# Fitting a nanobody to a bacterial DUF960 protein

A phenylalanine juts from a helix of the target, a bacterial DUF960 domain-containing protein, and the starting nanobody gathered several side chains around its ring. Sets of one or more mutations were tried in turn, each on the best design so far, the incumbent. All structures and effects on binding here are computed estimates, untested by experiment.

Target sequence: MAFSNTRRRYASFDTVASIPGEVIDAFWFIIDHHLKGVFPLETIINFDLVNSGNLLSIRFSQDNSPTTILVDFGYPFNPEWPLHYRAVDNMGRETIMTAREM

Starting nanobody: EVQLVESGGGLVQPGGSLTLSCAASGFTVSEYNMAWYRQAPGKKRELVAGVDVNGRQKYMDSVKGRFTISRDNAKNSVYLQMNSLRAEDTAVYYCAAISLAGVSNRLDYWGQGTLVTVSS

The predicted pose of the binder on its target:
């Protein structure tokens, strides 16, 4: 099962340049508290930033499943942020990347 | 104890070349995203080049085609080959390692920097 045996976590240089560390932490929070142990996760999963009344929400999805989860955060939304990200598990090395750099 | 030690900086004429080296101790460079940053007087520190744990490379636009980052895991070292140097490349160059993503992505380890001066 992907994301089950975390060795180390990373963000791509484009991701670090694009969004605050708090938003990156939100992706990991969703994986750890909402996803693993609940769904069969693929090695590549999708995250989308959503503007919910000027606050950040994050949508999880996978290409091979209709399941989607939206998680609300009390963090201000910035419309300048790229919206689409992926989390990739490579043998326990887990990386957040922008969707366009994949 | 973790250390990053840069070397190879100096004075060079425009059009010249330099190789910067970064020797790491206390951690394994292959387990971190490794990068070179630079800071010129009165300017913000900026990413010059990086290589992630998967070997993907990133360059700022103004150095693409002129600079090359490389990682030598056997020597636990990272290099920056700088060719076709220009006056605007004058800066202190820093080697950095990112140990964690998220709040801790403020780059955990930094070298002390090496000065590159490009002067006609």
């Amino acid at each position: 099962m992907a994301f089950s045996n975390t060795r180390r976590r990373y963000a791509s240089f484009d991701t670090v340049a694009s969004i605050p560390g708090e938003v990156i932490d939100a992706f990991w929070f969703i994986i750890d508290h909402h996803l693993k142990g609940v769904f069969p996760l693929e090695t590549i999963i999708n995250f989308d930033l959503v503007n919910s009344g000027n606050l950040l929400s994050i949508r999880f999805s996978q290409d091979n499943s209709p399941t989607t989860i939206l998680v609300d955060f009390g963090y201000p939304f910035n419309p300048e942020w790229p919206l689409h990200y992926r989390a990739v598990d490579n043998m326990g090395r887990e990386t957040i990347m922008t969707a366009r750099e994949m | 104890e973790v250390q990053l030690v840069e070397s190879g900086g100096g004075l060079v004429q425009p059009g010249g070349s330099l190789t910067l080296s970064c020797a790491a101790s206390g951690f394994t460079v292959s387990e971190y995203n490794m990068a070179w940053y630079r800071q010129a007087p009165g300017k913000k520190r900026e990413l010059v080049a990086g290589v992630d744990v998967n070997g993907r490379q990133k360059y700022m636009d103004s150095v693409k085609g002129r600079f090359t980052i490389s990682r030598d895991n056997a020597k636990n070292s990272v290099y920056l080959q700088m060719n076709s140097l220009r006056a605007e490349d004058t800066a202190v160059y820093y080697c950095a390692a990112i140990s964690l993503a998220g709040v801790s992505n403020r780059l955990d380890y930094w070298g002390q920097g090496t000065l590159v001066t490009v002067s006609s």

Numbering runs sequentially along each chain, not by an antibody scheme. That phenylalanine, Phe13, lay against the binder's Asn33, Ala35, Leu47 and Lys58. Nearby, the binder's three variable loops, CDR1 to CDR3, met a target strand running from Arg8 to Ala11.

## Trial 1: N33W

N33W, in CDR1, was expected to hurt binding badly. The binder's Asn33 had hydrogen-bonded to the backbone of target Ala11 while resting against Phe13. With tryptophan, the nanobody could not be placed reliably, probably because a bulky double ring could not stand in for a compact amide.

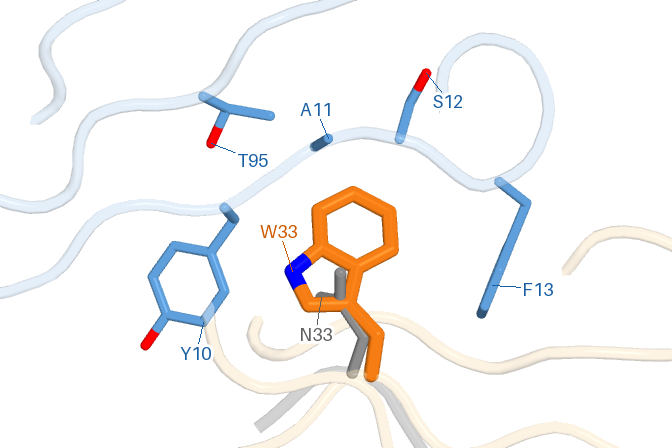
N33W beside target Tyr10 to Phe13 and Thr95, with the old side chain in gray, the new one in orange and the target's residues in blue. Only one of the repeated predictions is pictured each time, with dashes for its possible hydrogen bonds; the discussion ignores those that don't recur across predictions.

## Trial 2: G50E

A large loss of binding was expected from G50E, in CDR2. The binder's Gly50 had only grazed target Phe13, and the variant had no dependable binding arrangement. Glutamate may have forced both bulk and charge into a tight space beside the nonpolar ring.

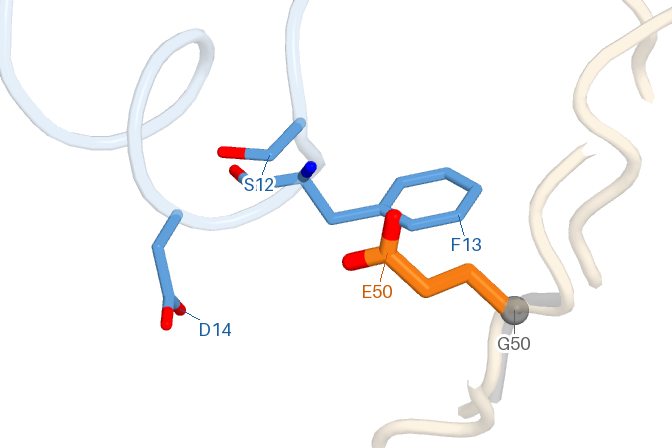
G50E near target Ser12, Phe13 and Asp14, with the variant laid onto the earlier design's pose.

## Trial 3: R56Y/G102A

Together, R56Y/G102A were expected to hurt. In CDR2, Arg56 had donated a hydrogen bond to the backbone of target Glu101, a residue the tyrosine merely brushed. In CDR3, Gly102 had skimmed target Gly21, Ile24 and Asp25, whereas alanine reached only Asp25. Binder Lys58 also came away from target Phe13. The lost hydrogen bond is a plausible cause, but neither mutation was tested alone.

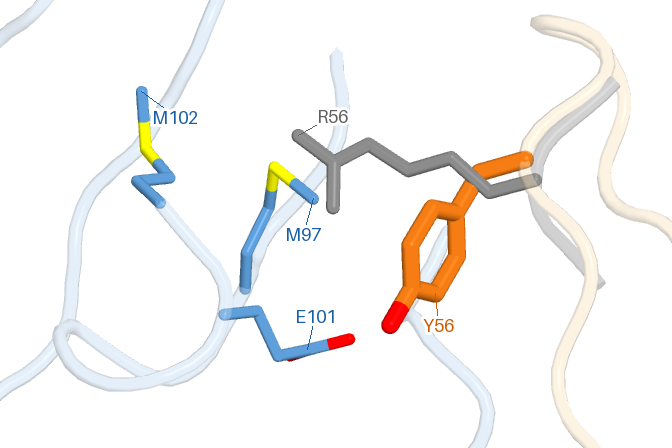
R56Y with target Met97, Glu101 and Met102.

## Trial 4: N33M/N54D

N33M/N54D, spanning CDR1 and CDR2, was expected to hurt binding. Met33 lay along the target from Tyr10 to Phe13 but gave up the hydrogen bond to Ala11. Asp54 kept the asparagine's hydrogen bond to target Asn90 and added a salt bridge to Arg93. These additions may not have repaid the loss of a backbone bond, though the pair's effects cannot be separated.

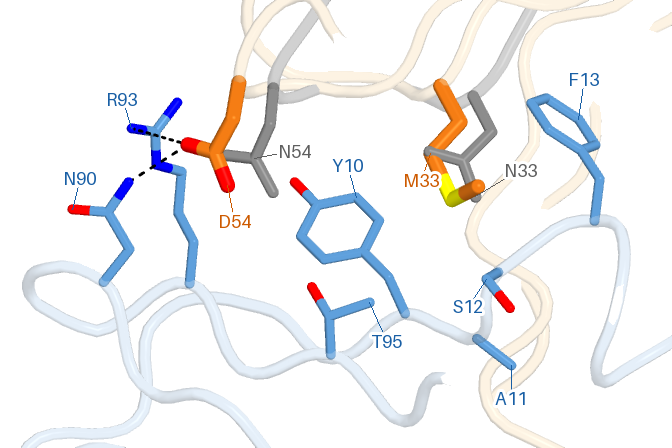
N33M/N54D among target Tyr10 to Phe13, Asn90, Arg93 and Thr95.

## Trial 5: N105D

The CDR3 mutation N105D was expected to make little difference and was not kept. Neither asparagine nor aspartate held a lasting contact with the target, so the new charge presumably found no partner there. Binder Lys58 slipped off target Phe13 without evident cost.

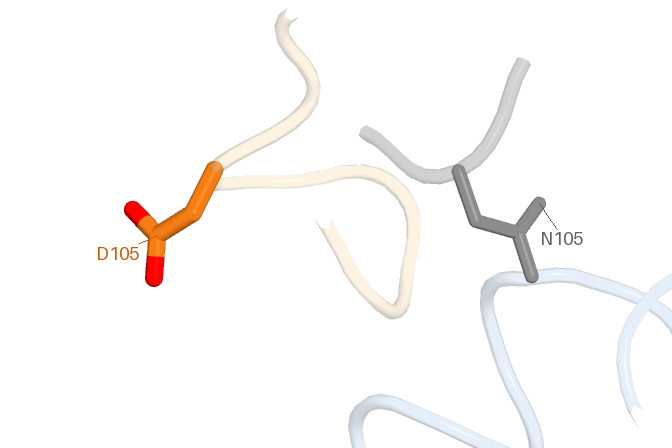
N105D, with the old binder laid onto the new pose and no target residue close enough to draw.

## Trial 6: R106E

Reversing a CDR3 charge with R106E was expected neither to help nor to hurt. Position 106 had no stable hold on the target in either form. Elsewhere, the backbones of binder Ser99 and Ala101 gained hydrogen bonds to target Ala11 and Trp28, respectively, but the starting design remained the incumbent.

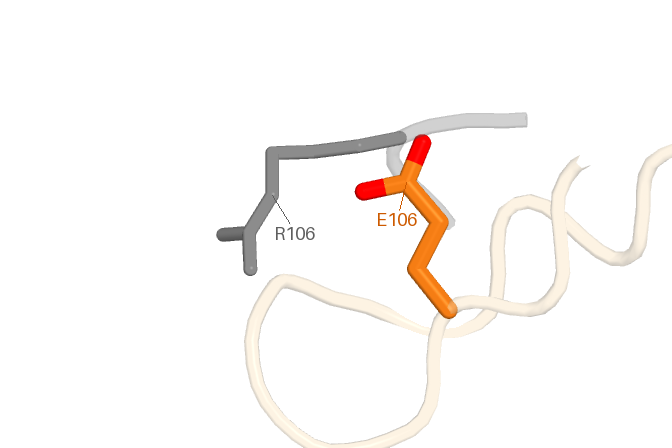
R106E, with the old binder superimposed on the new pose and no target residue within drawing range.

## Trial 7: M34Y

In CDR1, M34Y was expected to hurt. Methionine and tyrosine alike made only marginal contact with target Phe13. Binder Ile98 newly settled against that ring, and Ser99 and Leu100 formed backbone hydrogen bonds with target Ala11. These contacts do not explain the setback.

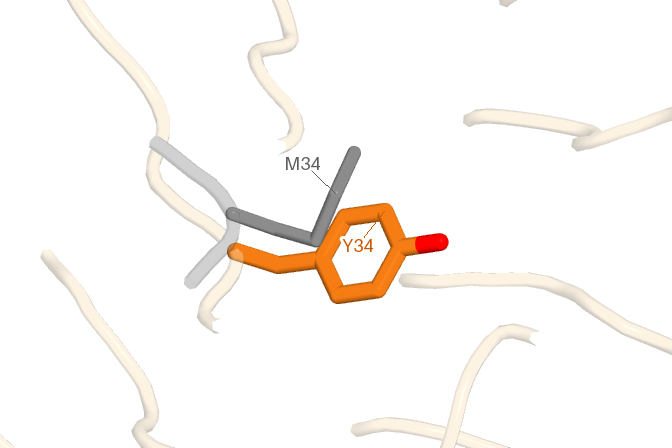
M34Y, with no target residue near enough to be shown.

## Trial 8: L100G

Removing a CDR3 side chain with L100G was expected to help, and the variant became the incumbent. Leu100 had just reached target Arg9, while glycine lightly touched Tyr10, Ala11, Val16 and Ile24. Binder Ser99 gained a backbone-to-backbone hydrogen bond with target Ala11, although Lys58 lost its contact with the target's Phe13.

Glycine's small size and flexibility may have let the loop settle along the strand. The new bond is unlikely to be the whole reason, since it also appeared with R106E and M34Y.

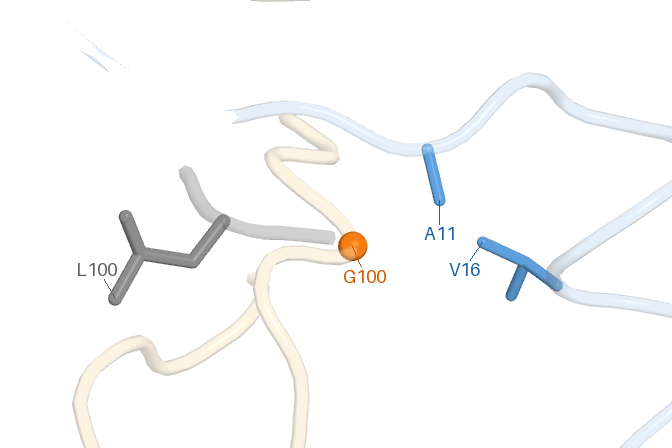
L100G near target Ala11 and Val16, with the old binder laid onto the new pose.

## Trial 9: N33M/V53E

The pair N33M/V53E was expected to hurt severely. In the incumbent, Asn33 bridged target Ala11 and Phe13, while Val53 in CDR2 leaned on target Tyr10 and Arg93 and bonded to the latter through its backbone. The variant gave no trustworthy complex. Making a polar anchor nonpolar and a nonpolar contact charged could have spoiled either site, or both.

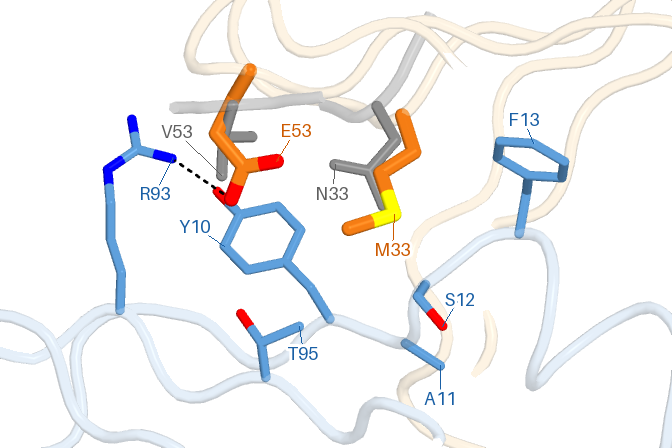
N33M/V53E with target Tyr10 to Phe13, Arg93 and Thr95.

## Trial 10: N33Y

N33Y was expected to do serious harm to binding. Where asparagine had engaged target Ala11 and Phe13, tyrosine left the nanobody's placement uncertain. Tyrosine can form hydrogen bonds, but its hydroxyl sits at the far end of a ring. Together with N33W, this suggests that the CDR1 position needs a donor with a short reach.

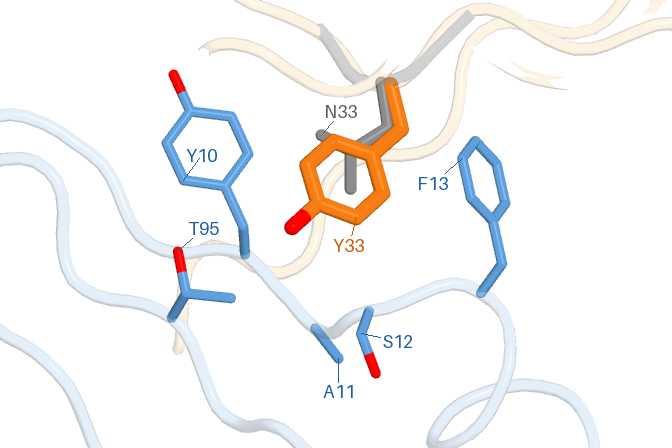
N33Y laid onto the earlier design's pose, beside target Tyr10 to Phe13 and Thr95.

## Trial 11: Y32R

Binding was expected to suffer with Y32R, in CDR1. The binder's Tyr32 had hydrogen-bonded to target Arg8, and the replacement put one positive charge close to another. Neighboring binder Glu31 also lost its salt bridge to Arg8. Repulsion between the arginines is the likely explanation.

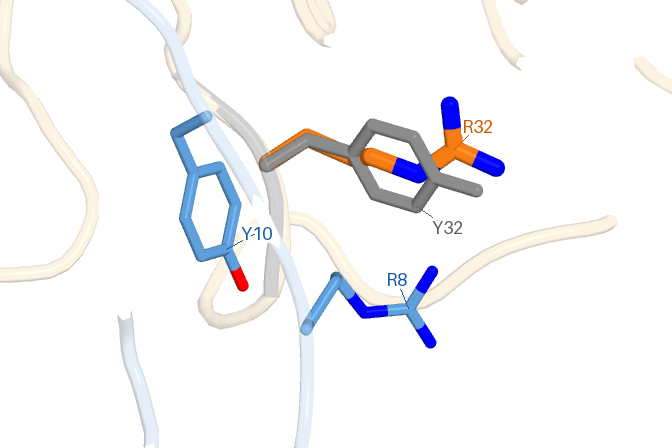
Y32R next to target Arg8 and Tyr10.

## Trial 12: D52E

Lengthening a CDR2 side chain with D52E was expected to help, and it was carried forward. Asp52 had scarcely reached target Phe13. Glutamate, one methylene longer, nestled against Ser12 and Phe13 and hydrogen-bonded to the Phe13 backbone. Binder Arg56 gained a salt bridge with target Glu101, and Lys58 returned to the target's Phe13 ring.

In exchange, Glu52 sat near the like charge of target Glu101, binder Glu31 lost its salt bridge to target Arg8, and binder Val53 let go of target Arg93. The extra reach apparently outweighed these costs.

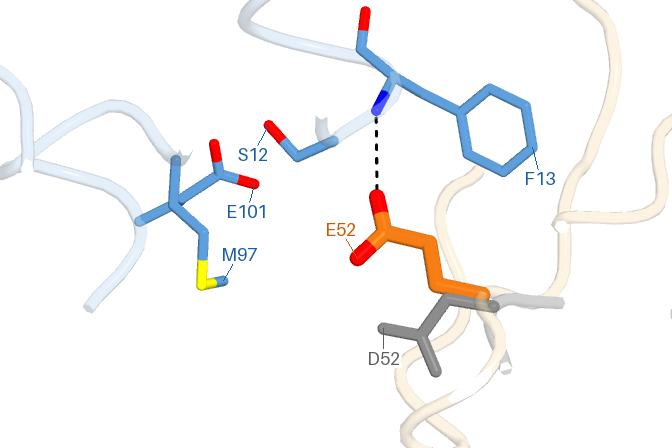
D52E among target Ser12, Phe13, Met97 and Glu101.

## Trial 13: G50S/N54V

G50S/N54V, both in CDR2, was expected to hurt greatly. Serine pressed against target Phe13, which glycine had only skimmed, and binder Lys58 came off the ring. Valine lost Asn54's faint contact with target Met97, while binder Val53 regained contact with target Arg93. Crowding at position 50 would agree with G50E, but N54V may share the blame.

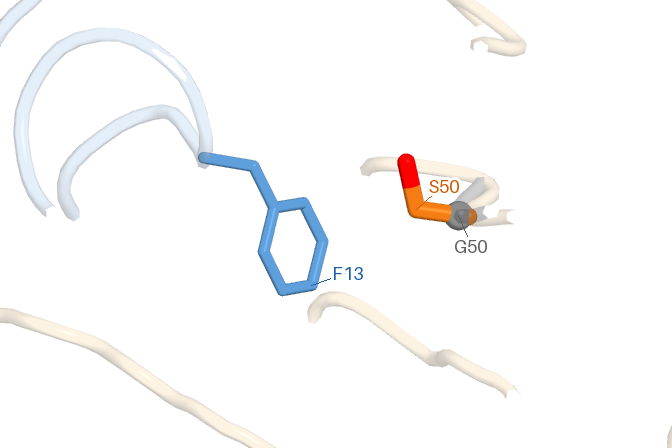
G50S beside target Phe13.

## Trial 14: L107N

No real change in binding was expected from L107N, in CDR3, so the incumbent stayed. Leucine and asparagine each made only glancing contact with target Arg8. So peripheral a position may be indifferent to polarity.

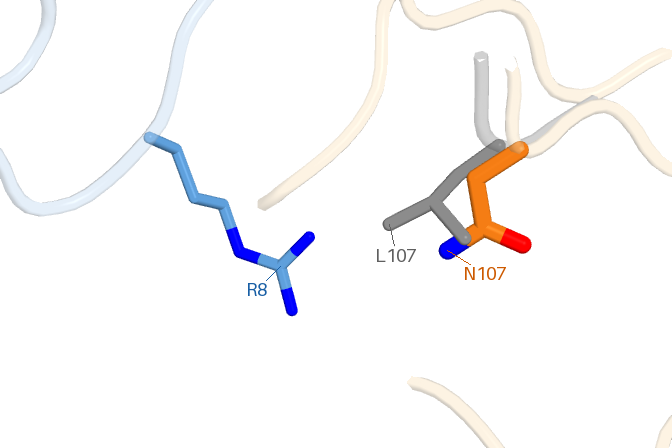
L107N near target Arg8.

## Trial 15: S30D/S99T

The combination S30D/S99T was expected to help, giving a new incumbent. In CDR1, Ser30 had brushed target Arg93, and Asp30 hydrogen-bonded to it through the binder's backbone, although binder Glu31 lost a salt bridge to that arginine. In CDR3, Thr99 kept the serine's backbone bond with target Ala11 and also fitted against Arg8 and Tyr10.

Threonine's extra methyl may have filled a gap along the strand, and an acid could suit the neighborhood of an arginine. Neither mutation can be credited alone.

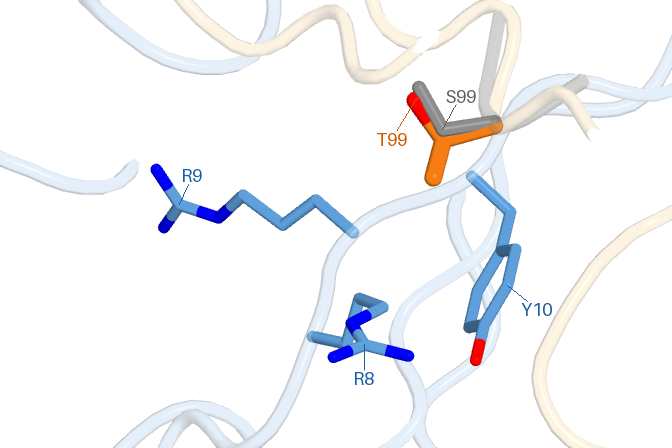
S99T with target Arg8, Arg9 and Tyr10.

## Trial 16: V103P

V103P, in CDR3, was expected to leave binding about level and was not adopted. Valine had rested on target Gly21 and Glu22 and made a backbone hydrogen bond to Asp25. Proline, which lacks a backbone NH, retained only the Gly21 contact. A new contact between binder Asn105 and target Arg9 may have compensated.

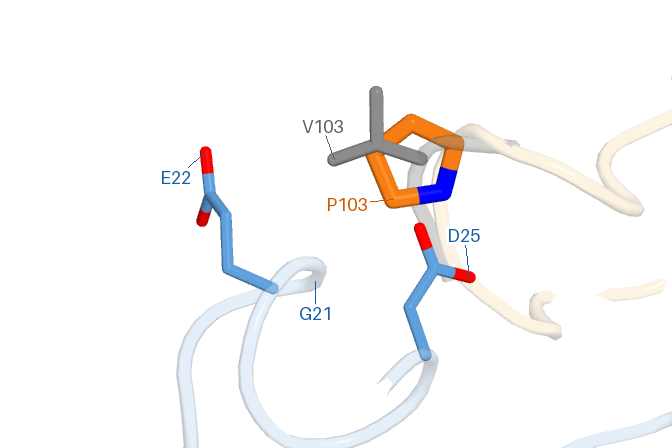
V103P beside target Gly21, Glu22 and Asp25.

## The final design

The best design came from trial 15 and carried S30D/D52E/S99T/L100G. It was expected to bind far better than the starting nanobody, and its interface was predicted with confidence.

Final sequence: EVQLVESGGGLVQPGGSLTLSCAASGFTVDEYNMAWYRQAPGKKRELVAGVEVNGRQKYMDSVKGRFTISRDNAKNSVYLQMNSLRAEDTAVYYCAAITGAGVSNRLDYWGQGTLVTVSS

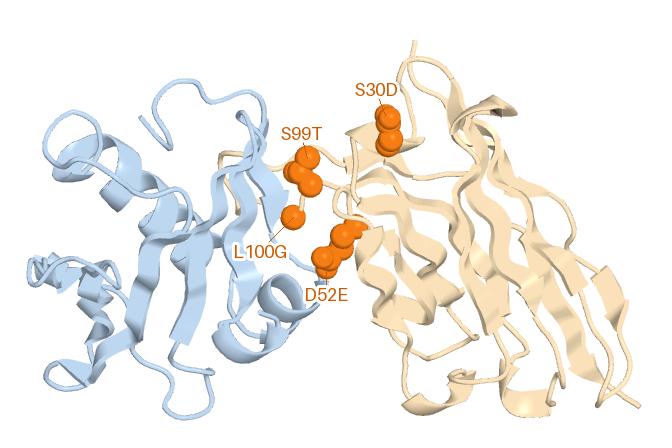
The whole final complex, with the target in pale blue, the binder in pale orange and the side chains that differ from the start as orange spheres.

## What this target wants from a binder

The predictions favor a close but uncrowded fit around target Phe13, built from binder Asn33, Ala35, Leu47, Glu52 and Lys58. Side-chain length appears to matter: a short amide at 33 reached the target backbone at Ala11, while the longer acid at 52 reached it at Phe13. At the edge of this patch, positively charged binder Arg56 and Lys58 paired with target Glu101 and Asp14, respectively.

Along the target's Arg8 to Ala11 strand, the predictions favor backbone hydrogen bonds and compact binder residues. Glycine was preferred to leucine at 100, Thr99 was favored in company with Asp30, and Val53 and Ala101 supplied nonpolar contact with target Tyr10. Binder Glu31 bonded to the same strand through its backbone, while CDR3 added hydrogen bonds to target Asp25 and Trp28.

The predictions argue against large aromatics at binder position 33, tyrosine at 34 and a positive charge at 32, facing target Arg8. They also favor keeping Asn33 and Gly50, since every variant that replaced either fared worse. The mutations tried at 103, 105, 106 and 107 made little predicted difference, so those positions may offer the most freedom.